Designing a minibinder for a Burkholderiaceae host attachment protein

The target is a host attachment protein from Burkholderiaceae, or possibly one domain of it. Its site combines strands, helices and loops, with hydrophobic side chains set among charged ones.

Target sequence: MTTISWVVVADGNRARIFETNGLKLDLREIEGFTDPQARTRDPSLRNGEPGQNAMPAQNSPDDTARDQFARMLVDYLDKGRLQQRFTRLRLAIEPRFLGLVRRHMTEETRKLVFDEISGDISKMAPKDIQRHLEQHG

Starting 71-residue minibinder: MSLIERLILRALRKVAKMGYDLTDEEFAEVAFKNAEYAISNNELDGEITEEELKEIVKERAKEFREWLARQ

Co-folded model of the target and the binder:
């Protein structure tokens, strides 16, 4: 029986989804997302976008943007589940963002999560991610 | 305790720590998946069949959940 696992590596700024066939980690990146609002948090990320200014000191915009990003990610996972693209989920999501992701998960997607890995590994190269997951799991 | 038994216990603790609201059967199924991955990752899959692992995890998950309910 072939097991298709997705590994979601994410924080509030970026998510990457990897796929493996079978039980051993041989990660193949199949999708990458960047939070559209990450450019607001780091002006150097704003290639070709004129007119955006530093926001006044407001506490809610980052939380709203991360929540919207989490919902987008969960919608992608729900679609993948419905299309039977995976049968197992492993989450390696930064803890604050993980809370947002969990809030949006449907029960059917949540049941496919067999492992969660602490730590913020979203910035690592794929080989380093694979090494980290092997050490933790 | 054997290494496989240690990996099973680790799987039970990890799934419980994740904190999802799972039925007893769902908890056993998720723990089995976690243990299966851990056994494969440690190159021990030749020492236990899938069927044997599933039965052991089912028994241990029941015991573990009963223990947690008393804490």
């Amino acid at each position: 029986m072939t097991t298709i696992s997705w590994v979601v590596v994410a924080d509030g700024n970026r998510a990457r989804i990897f796929e493996t066939n079978g039980l051993k980690l041989d990660l193949r990146e199949i999708e990458g997302f960047t939070d559209p609002q990450a450019r607001t948090r780091d002006p150097s990320l704003r290639n070709g976008e004129p007119g955006q200014n530093a926001m006044p000191a407001q506490n809610s915009p980052d939380d709203t943007a991360r929540d919207q990003f989490a919902r987008m990610l969960v919608d992608y996972l729900d679609k993948g589940r419905l299309q039977q693209r995976f049968t197992r989920l492993r989450l390696a999501i930064e803890p604050r963002f993980l809370g947002l992701v969990r809030r949006h998960m449907t029960e059917e997607t949540r049941k496919l999560v067999f492992d969660e890995i602490s730590g913020d590994i979203s910035k690592m190269a794929p080989k380093d991610i694979q090494r980290h997951l092997e050490q933790h799991g | 305790m054997s290494l496989i038994e240690r990996l099973i216990l680790r799987a039970l603790r990890k799934v419980a720590k994740m904190g999802y609201d799972l039925t007893d059967e769902e908890f056993a199924e998720v723990a089995f998946k976690n243990a299966e991955y851990a056994i494969s990752n440690n190159e021990l899959d030749g020492e236990i069949t899938e069927e044997e692992l599933k039965e052991i995890v089912k028994e241990r998950a029941k015991e573990f959940r009963e223990w947690l309910a008393r804490q």

The binder approaches with its first two helices and the loop between them. They meet the target around F114, D115 and E116, reaching R102, R110 and K111 as well as L23, R88 and the C-terminus. All structures and binding effects here come from computation, not measurement. Each variant is compared with the current lead, initially the starting design.

1. Problem: Does S40D make binding tighter or looser? Solution: Looser, by prediction. Binder S40, in helix 2, rests against target L23, and the aspartate variant has no reliable pose. A charge may be unwelcome beside that hydrophobic leucine. Serine stays.

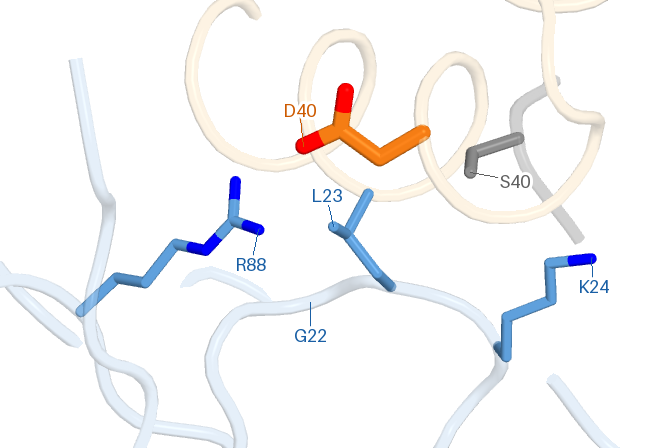
S40D, with the old side chain in gray, the new one in orange, and target G22, L23, K24 and R88 in blue. Each close-up shows one of several predicted models, with close polar atoms joined by dashes; the text counts only contacts that most of the models share.

2. Problem: Is binding better or worse after N34I? Solution: Far worse, as modelled. In helix 2, binder N34 hydrogen-bonds to target D115 and the backbone of F114. Isoleucine's side chain cannot do that, and its branched shape may fit poorly, though the variant's placement is uncertain. The change is dropped.

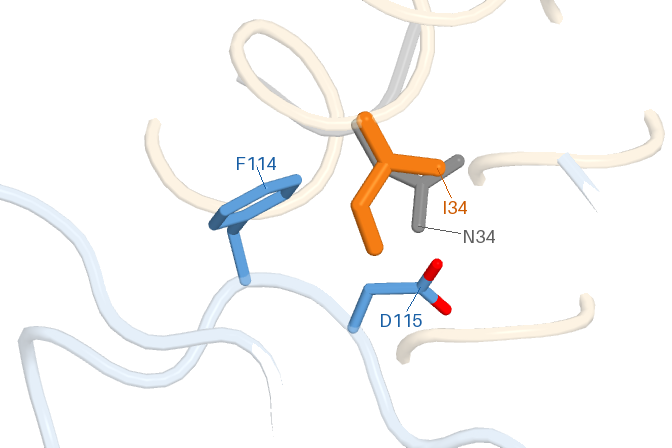
N34I, overlaid on the earlier design's pose, beside target F114 and D115.

3. Problem: What happens to binding with V30K? Solution: It is predicted to improve greatly. Valine in binder helix 2 leans on target F114, whereas lysine hydrogen-bonds to the target backbone at R110 and V113. Its long reach and amino tip probably suit those carbonyl oxygens. The gain comes even though binder K14 loses its bond to the target E116 backbone and binder E26 loses its salt bridge to target K111. This becomes the current lead.

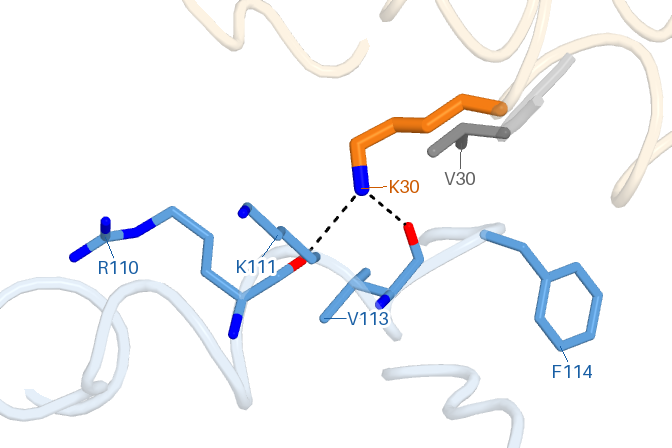
V30K with target R110, K111, V113 and F114.

4. Problem: Is K14N a step backward or forward? Solution: Backward, with weaker predicted binding. Binder K14, in helix 1, lies against target D115 and forms a salt bridge with it. The shorter, neutral asparagine only grazes D115, so losing the charge pair is the likely cost. Lysine stays.

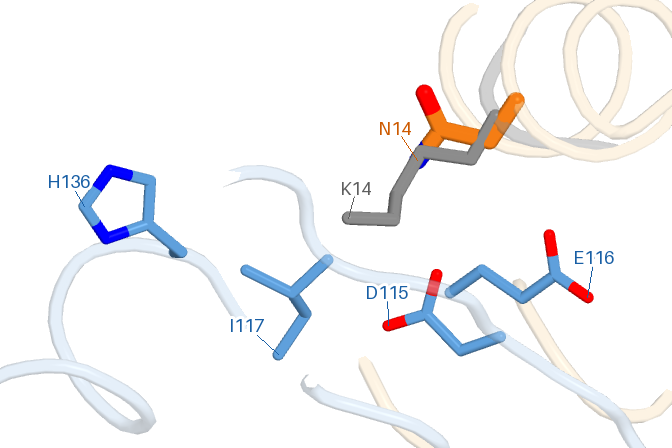
K14N with target D115, E116, I117 and H136.

5. Problem: Gain, loss or no change from K14E? Solution: A large predicted loss, with no dependable pose. The lysine that pairs with target D115 becomes an acid. Repulsion would explain why this fares worse than neutral asparagine, and the current lead stands.

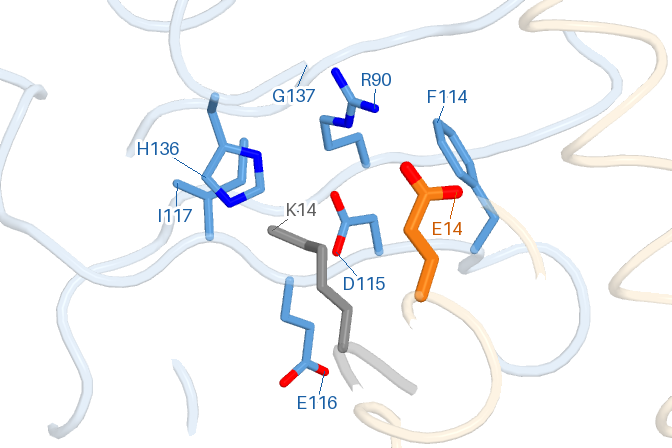
K14E with target residues including D115, E116 and H136.

6. Problem: Which way does M18I move binding? Solution: Sharply downward in the model. Binder M18, in helix 1, lies across target F114, D115 and E116 while its backbone hydrogen-bonds to target R102. The variant cannot be placed confidently, but stiffer, branched isoleucine may fail to follow that surface. Methionine stays.

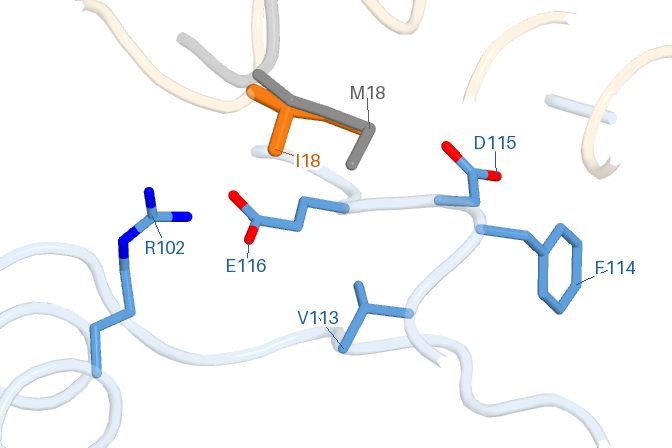
M18I with target R102 and V113 through E116.

7. Problem: Do Y20W and L22Q together tighten or loosen binding? Solution: They are predicted to tighten it. Both sit in the binder's loop, where Y20 touches target R102, R110 and E116. Tryptophan keeps tyrosine's hydrogen bond to E116 and spreads its larger ring over target R102, M105, R110 and V113. Binder M18 and K30 also gain packing. Position 22 has no lasting target contact before or after, so tryptophan seems the likelier cause, but no variant separates them. Both changes are carried forward.

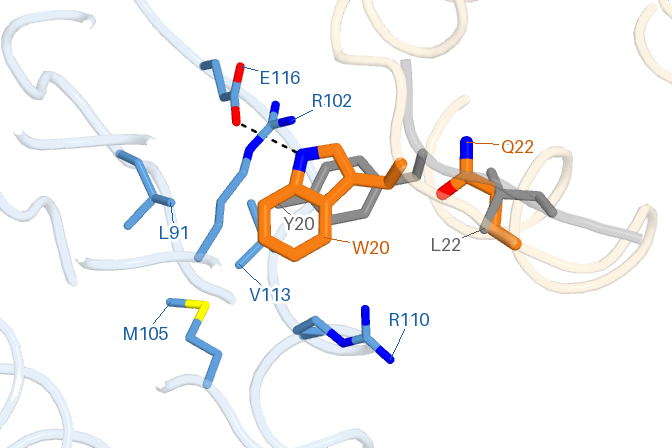
Y20W and L22Q with target L91, R102, M105, R110, V113 and E116.

8. Problem: Is binding better or worse after W20K and N41E? Solution: Far worse by prediction, with no trustworthy pose. The loop gives up its broad aromatic ring. Helix 2 loses N41, which touches target L25 and E134 and hydrogen-bonds to the E134 backbone. Lost packing, repulsion between glutamates, or both could be responsible. Neither change is kept.

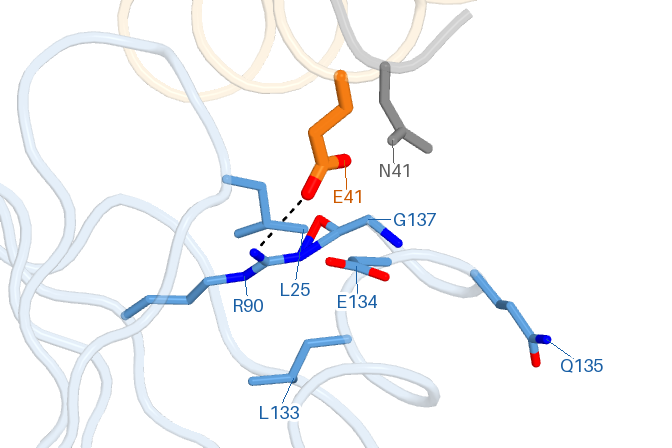
N41E with target residues including L25, R90 and E134.

9. Problem: What happens to binding with K30E? Solution: It is expected to deteriorate severely. Binder K30 bonds to the target backbone at R110 and V113 and lies along target K111, V113 and F114. Glutamate cannot donate hydrogen bonds to carbonyls, which may be why no clear pose emerges. Lysine stays.

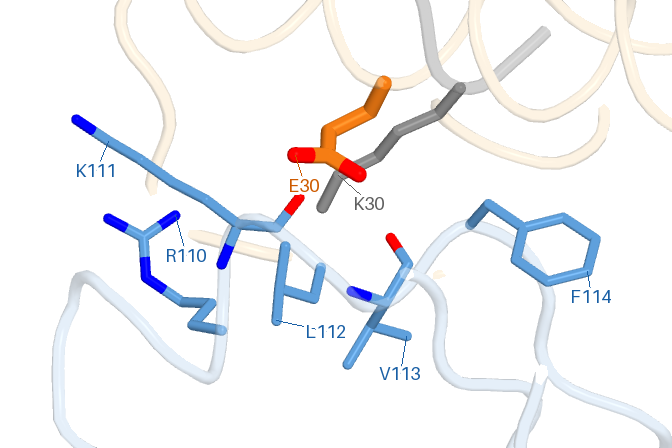
K30E with target R110 through F114.

10. Problem: Is M18H with Y37W a step backward or forward? Solution: A long step backward in computed binding. Histidine gains a hydrogen bond to the target E116 backbone but loses methionine's contacts with target R102, V113 and F114. In helix 2, tryptophan keeps tyrosine's packing against target L23, L25, R90 and F114, trading R88 for S5. Binder K30 also loses its hold on target R110 and K111. Neither change can be blamed alone, and both are dropped.

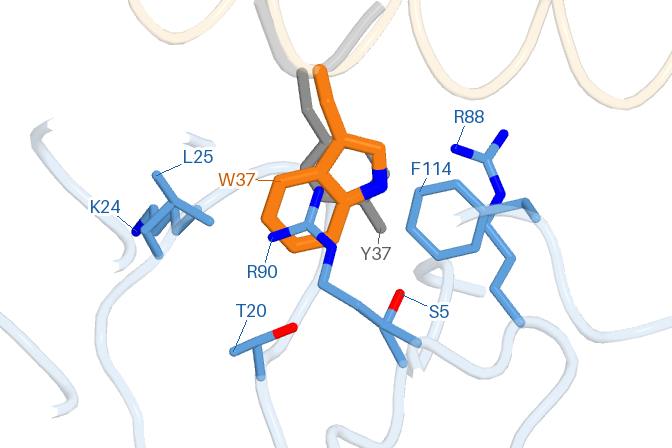
Y37W with target residues including S5, L25, R88, R90 and F114.

11. Problem: Gain, loss or no change from K33W? Solution: A predicted gain. Binder K33, in helix 2, touches target R88 and F114, bringing its positive charge close to the arginine's. Tryptophan keeps those contacts and adds target L112, while binder N34 settles against F114. Less repulsion and more hydrophobic contact plausibly both help. This becomes the current lead.

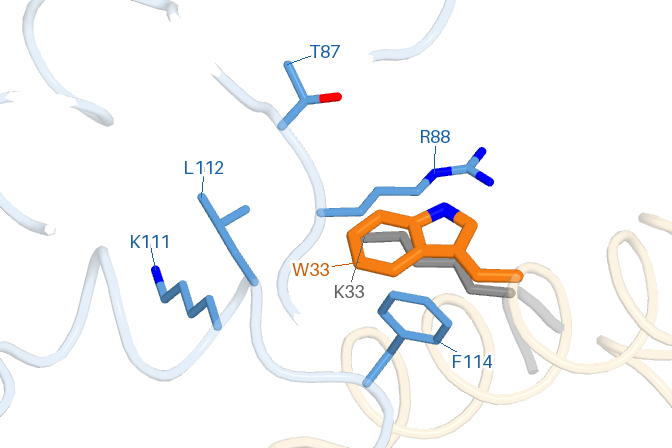
K33W with target T87, R88, K111, L112 and F114.

12. Problem: Which way do K30M and A38S move binding? Solution: Steeply downward by prediction, leaving the pose uncertain. Methionine approaches lysine's length but lacks the amino group that bonds to the target backbone. Binder A38, also in helix 2, only brushes target G137. Position 30 is therefore the stronger suspect, though the effects are not separated. Neither change is kept.

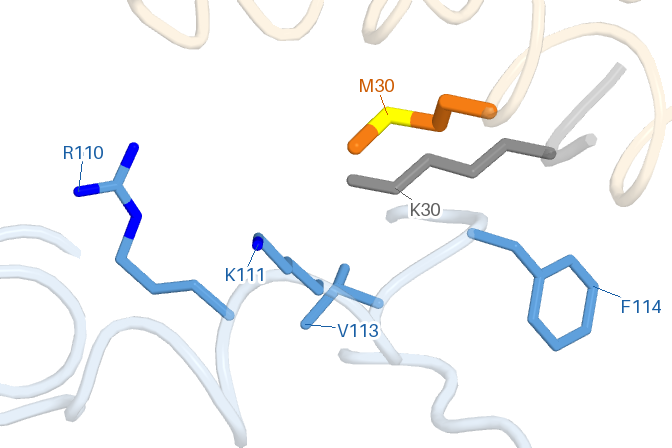
K30M with target R110, K111, V113 and F114.

13. Problem: Does E36M make binding tighter or looser? Solution: Looser, as modelled. Binder E36, in helix 2, touches target L23 and forms a salt bridge with target R88. Methionine preserves only the leucine contact, and binder W20 and W33 lose some packing. New contacts from binder Y37 to target S5, G22 and L25 apparently cannot compensate. Glutamate stays.

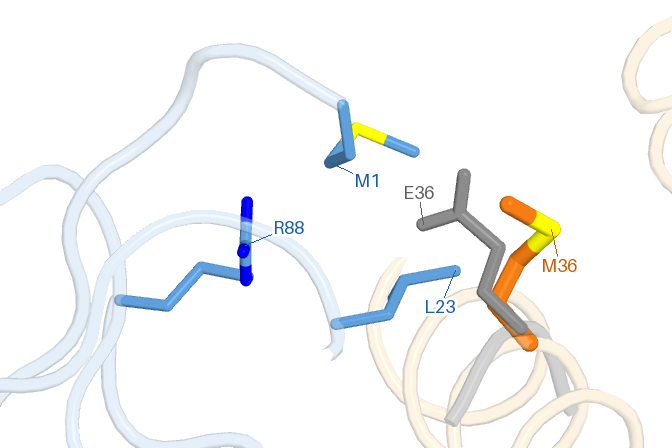
E36M with target M1, L23 and R88.

14. Problem: Is binding better or worse after K30N? Solution: Far worse in the prediction, without a settled pose. Asparagine can donate hydrogen bonds, but it is uncharged and probably too short to reach the target backbone at R110 and V113 as lysine does. The current lead stands.

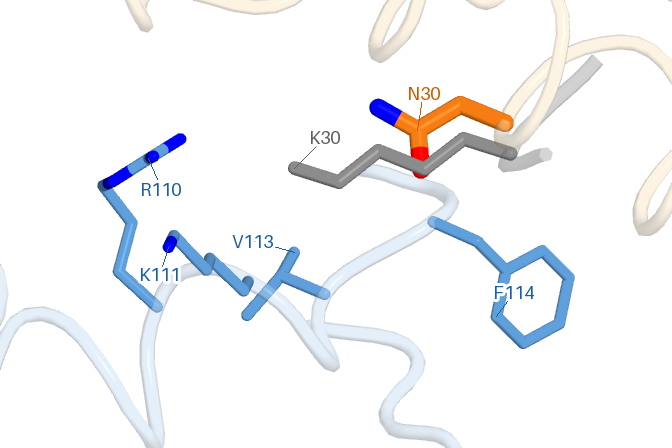
K30N with target R110, K111, V113 and F114.

15. Problem: What happens to binding with N34F? Solution: It is predicted to stay about level. Phenylalanine gives up asparagine's hydrogen bond to the target F114 backbone but covers target F114, D115 and G137, and binder K14 regains its bond to the target E116 backbone. The flat ring may compensate in a way that isoleucine cannot. With no clear gain, asparagine stays.

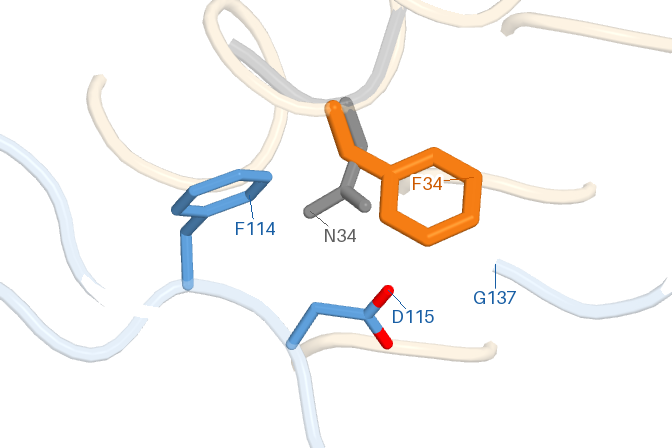
N34F with target F114, D115 and G137.

16. Problem: Is N41V a step backward or forward? Solution: More like standing still, in predicted binding. Valine still touches target E134 but loses asparagine's hydrogen bond to its backbone, while binder Y37 picks up target L25. That bond appears dispensable, but the current lead is retained.

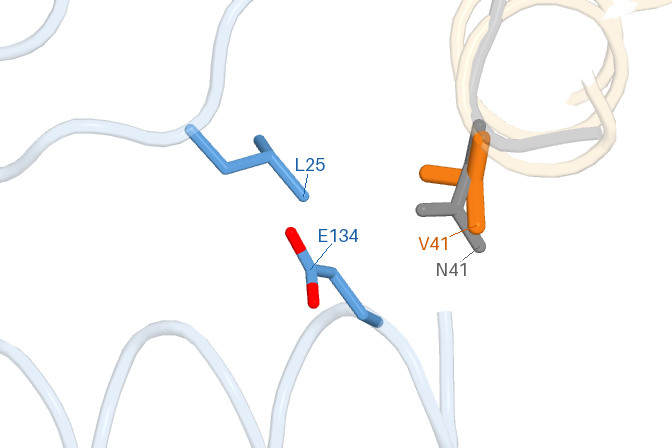
N41V with target L25 and E134.

17. Problem: Gain, loss or no change from K30Y? Solution: A heavy predicted loss, with no convincing pose. Tyrosine's rigid ring and neutral hydroxyl probably cannot mimic the flexible, charged lysine against the target backbone at R110 and V113. The change is dropped.

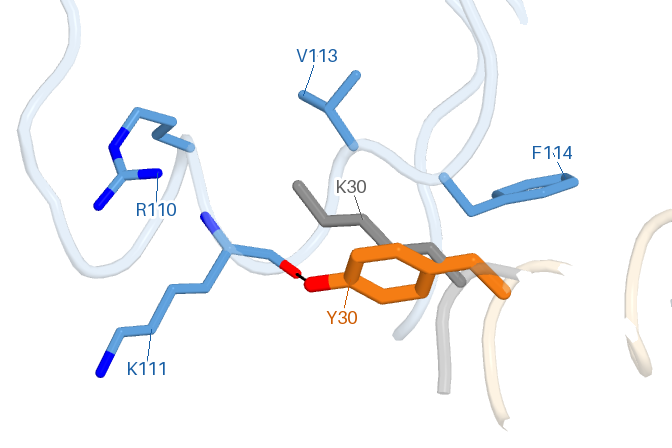
K30Y with target R110, K111, V113 and F114.

The best design is variant 11, which carries Y20W, L22Q, V30K and K33W. It is predicted to bind far better than the start, and its interface is modelled with confidence.

Final sequence: MSLIERLILRALRKVAKMGWDQTDEEFAEKAFWNAEYAISNNELDGEITEEELKEIVKERAKEFREWLARQ

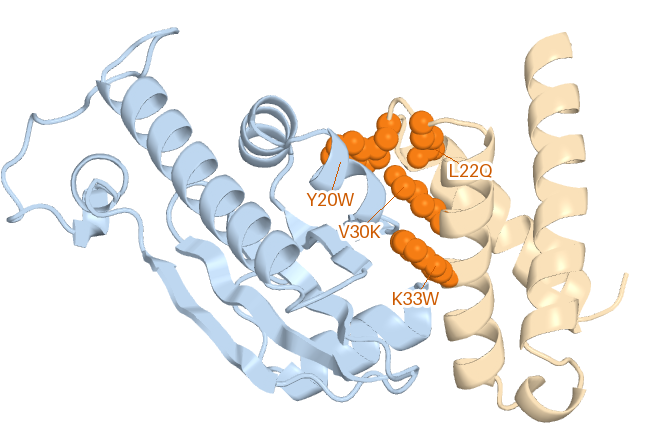
The whole final complex, with the target in pale blue, the binder in pale orange, and side chains that differ from the start as orange spheres.

What does this target want from a binder? Above all, the predictions favor lysine at binder position 30, lying along the target and bonding to its backbone at R110 and V113. They also favor tryptophan at 33, against target R88, L112 and F114. Tryptophan at 20, introduced together with glutamine at 22, supplies a broad ring among target L91, R102, M105, R110 and V113.

Around these, the models prefer a flexible methionine at binder position 18 and complementary charges: lysine at 14 for target D115, and glutamate at 36 for target R88. There is some freedom at binder position 34, which accepts asparagine or phenylalanine, and at 41, which accepts asparagine or valine. The predictions argue against acids at binder positions 14 and 40, isoleucine at 18 or 34, removing the salt bridges from 14 or 36, and every alternative tried to lysine at 30.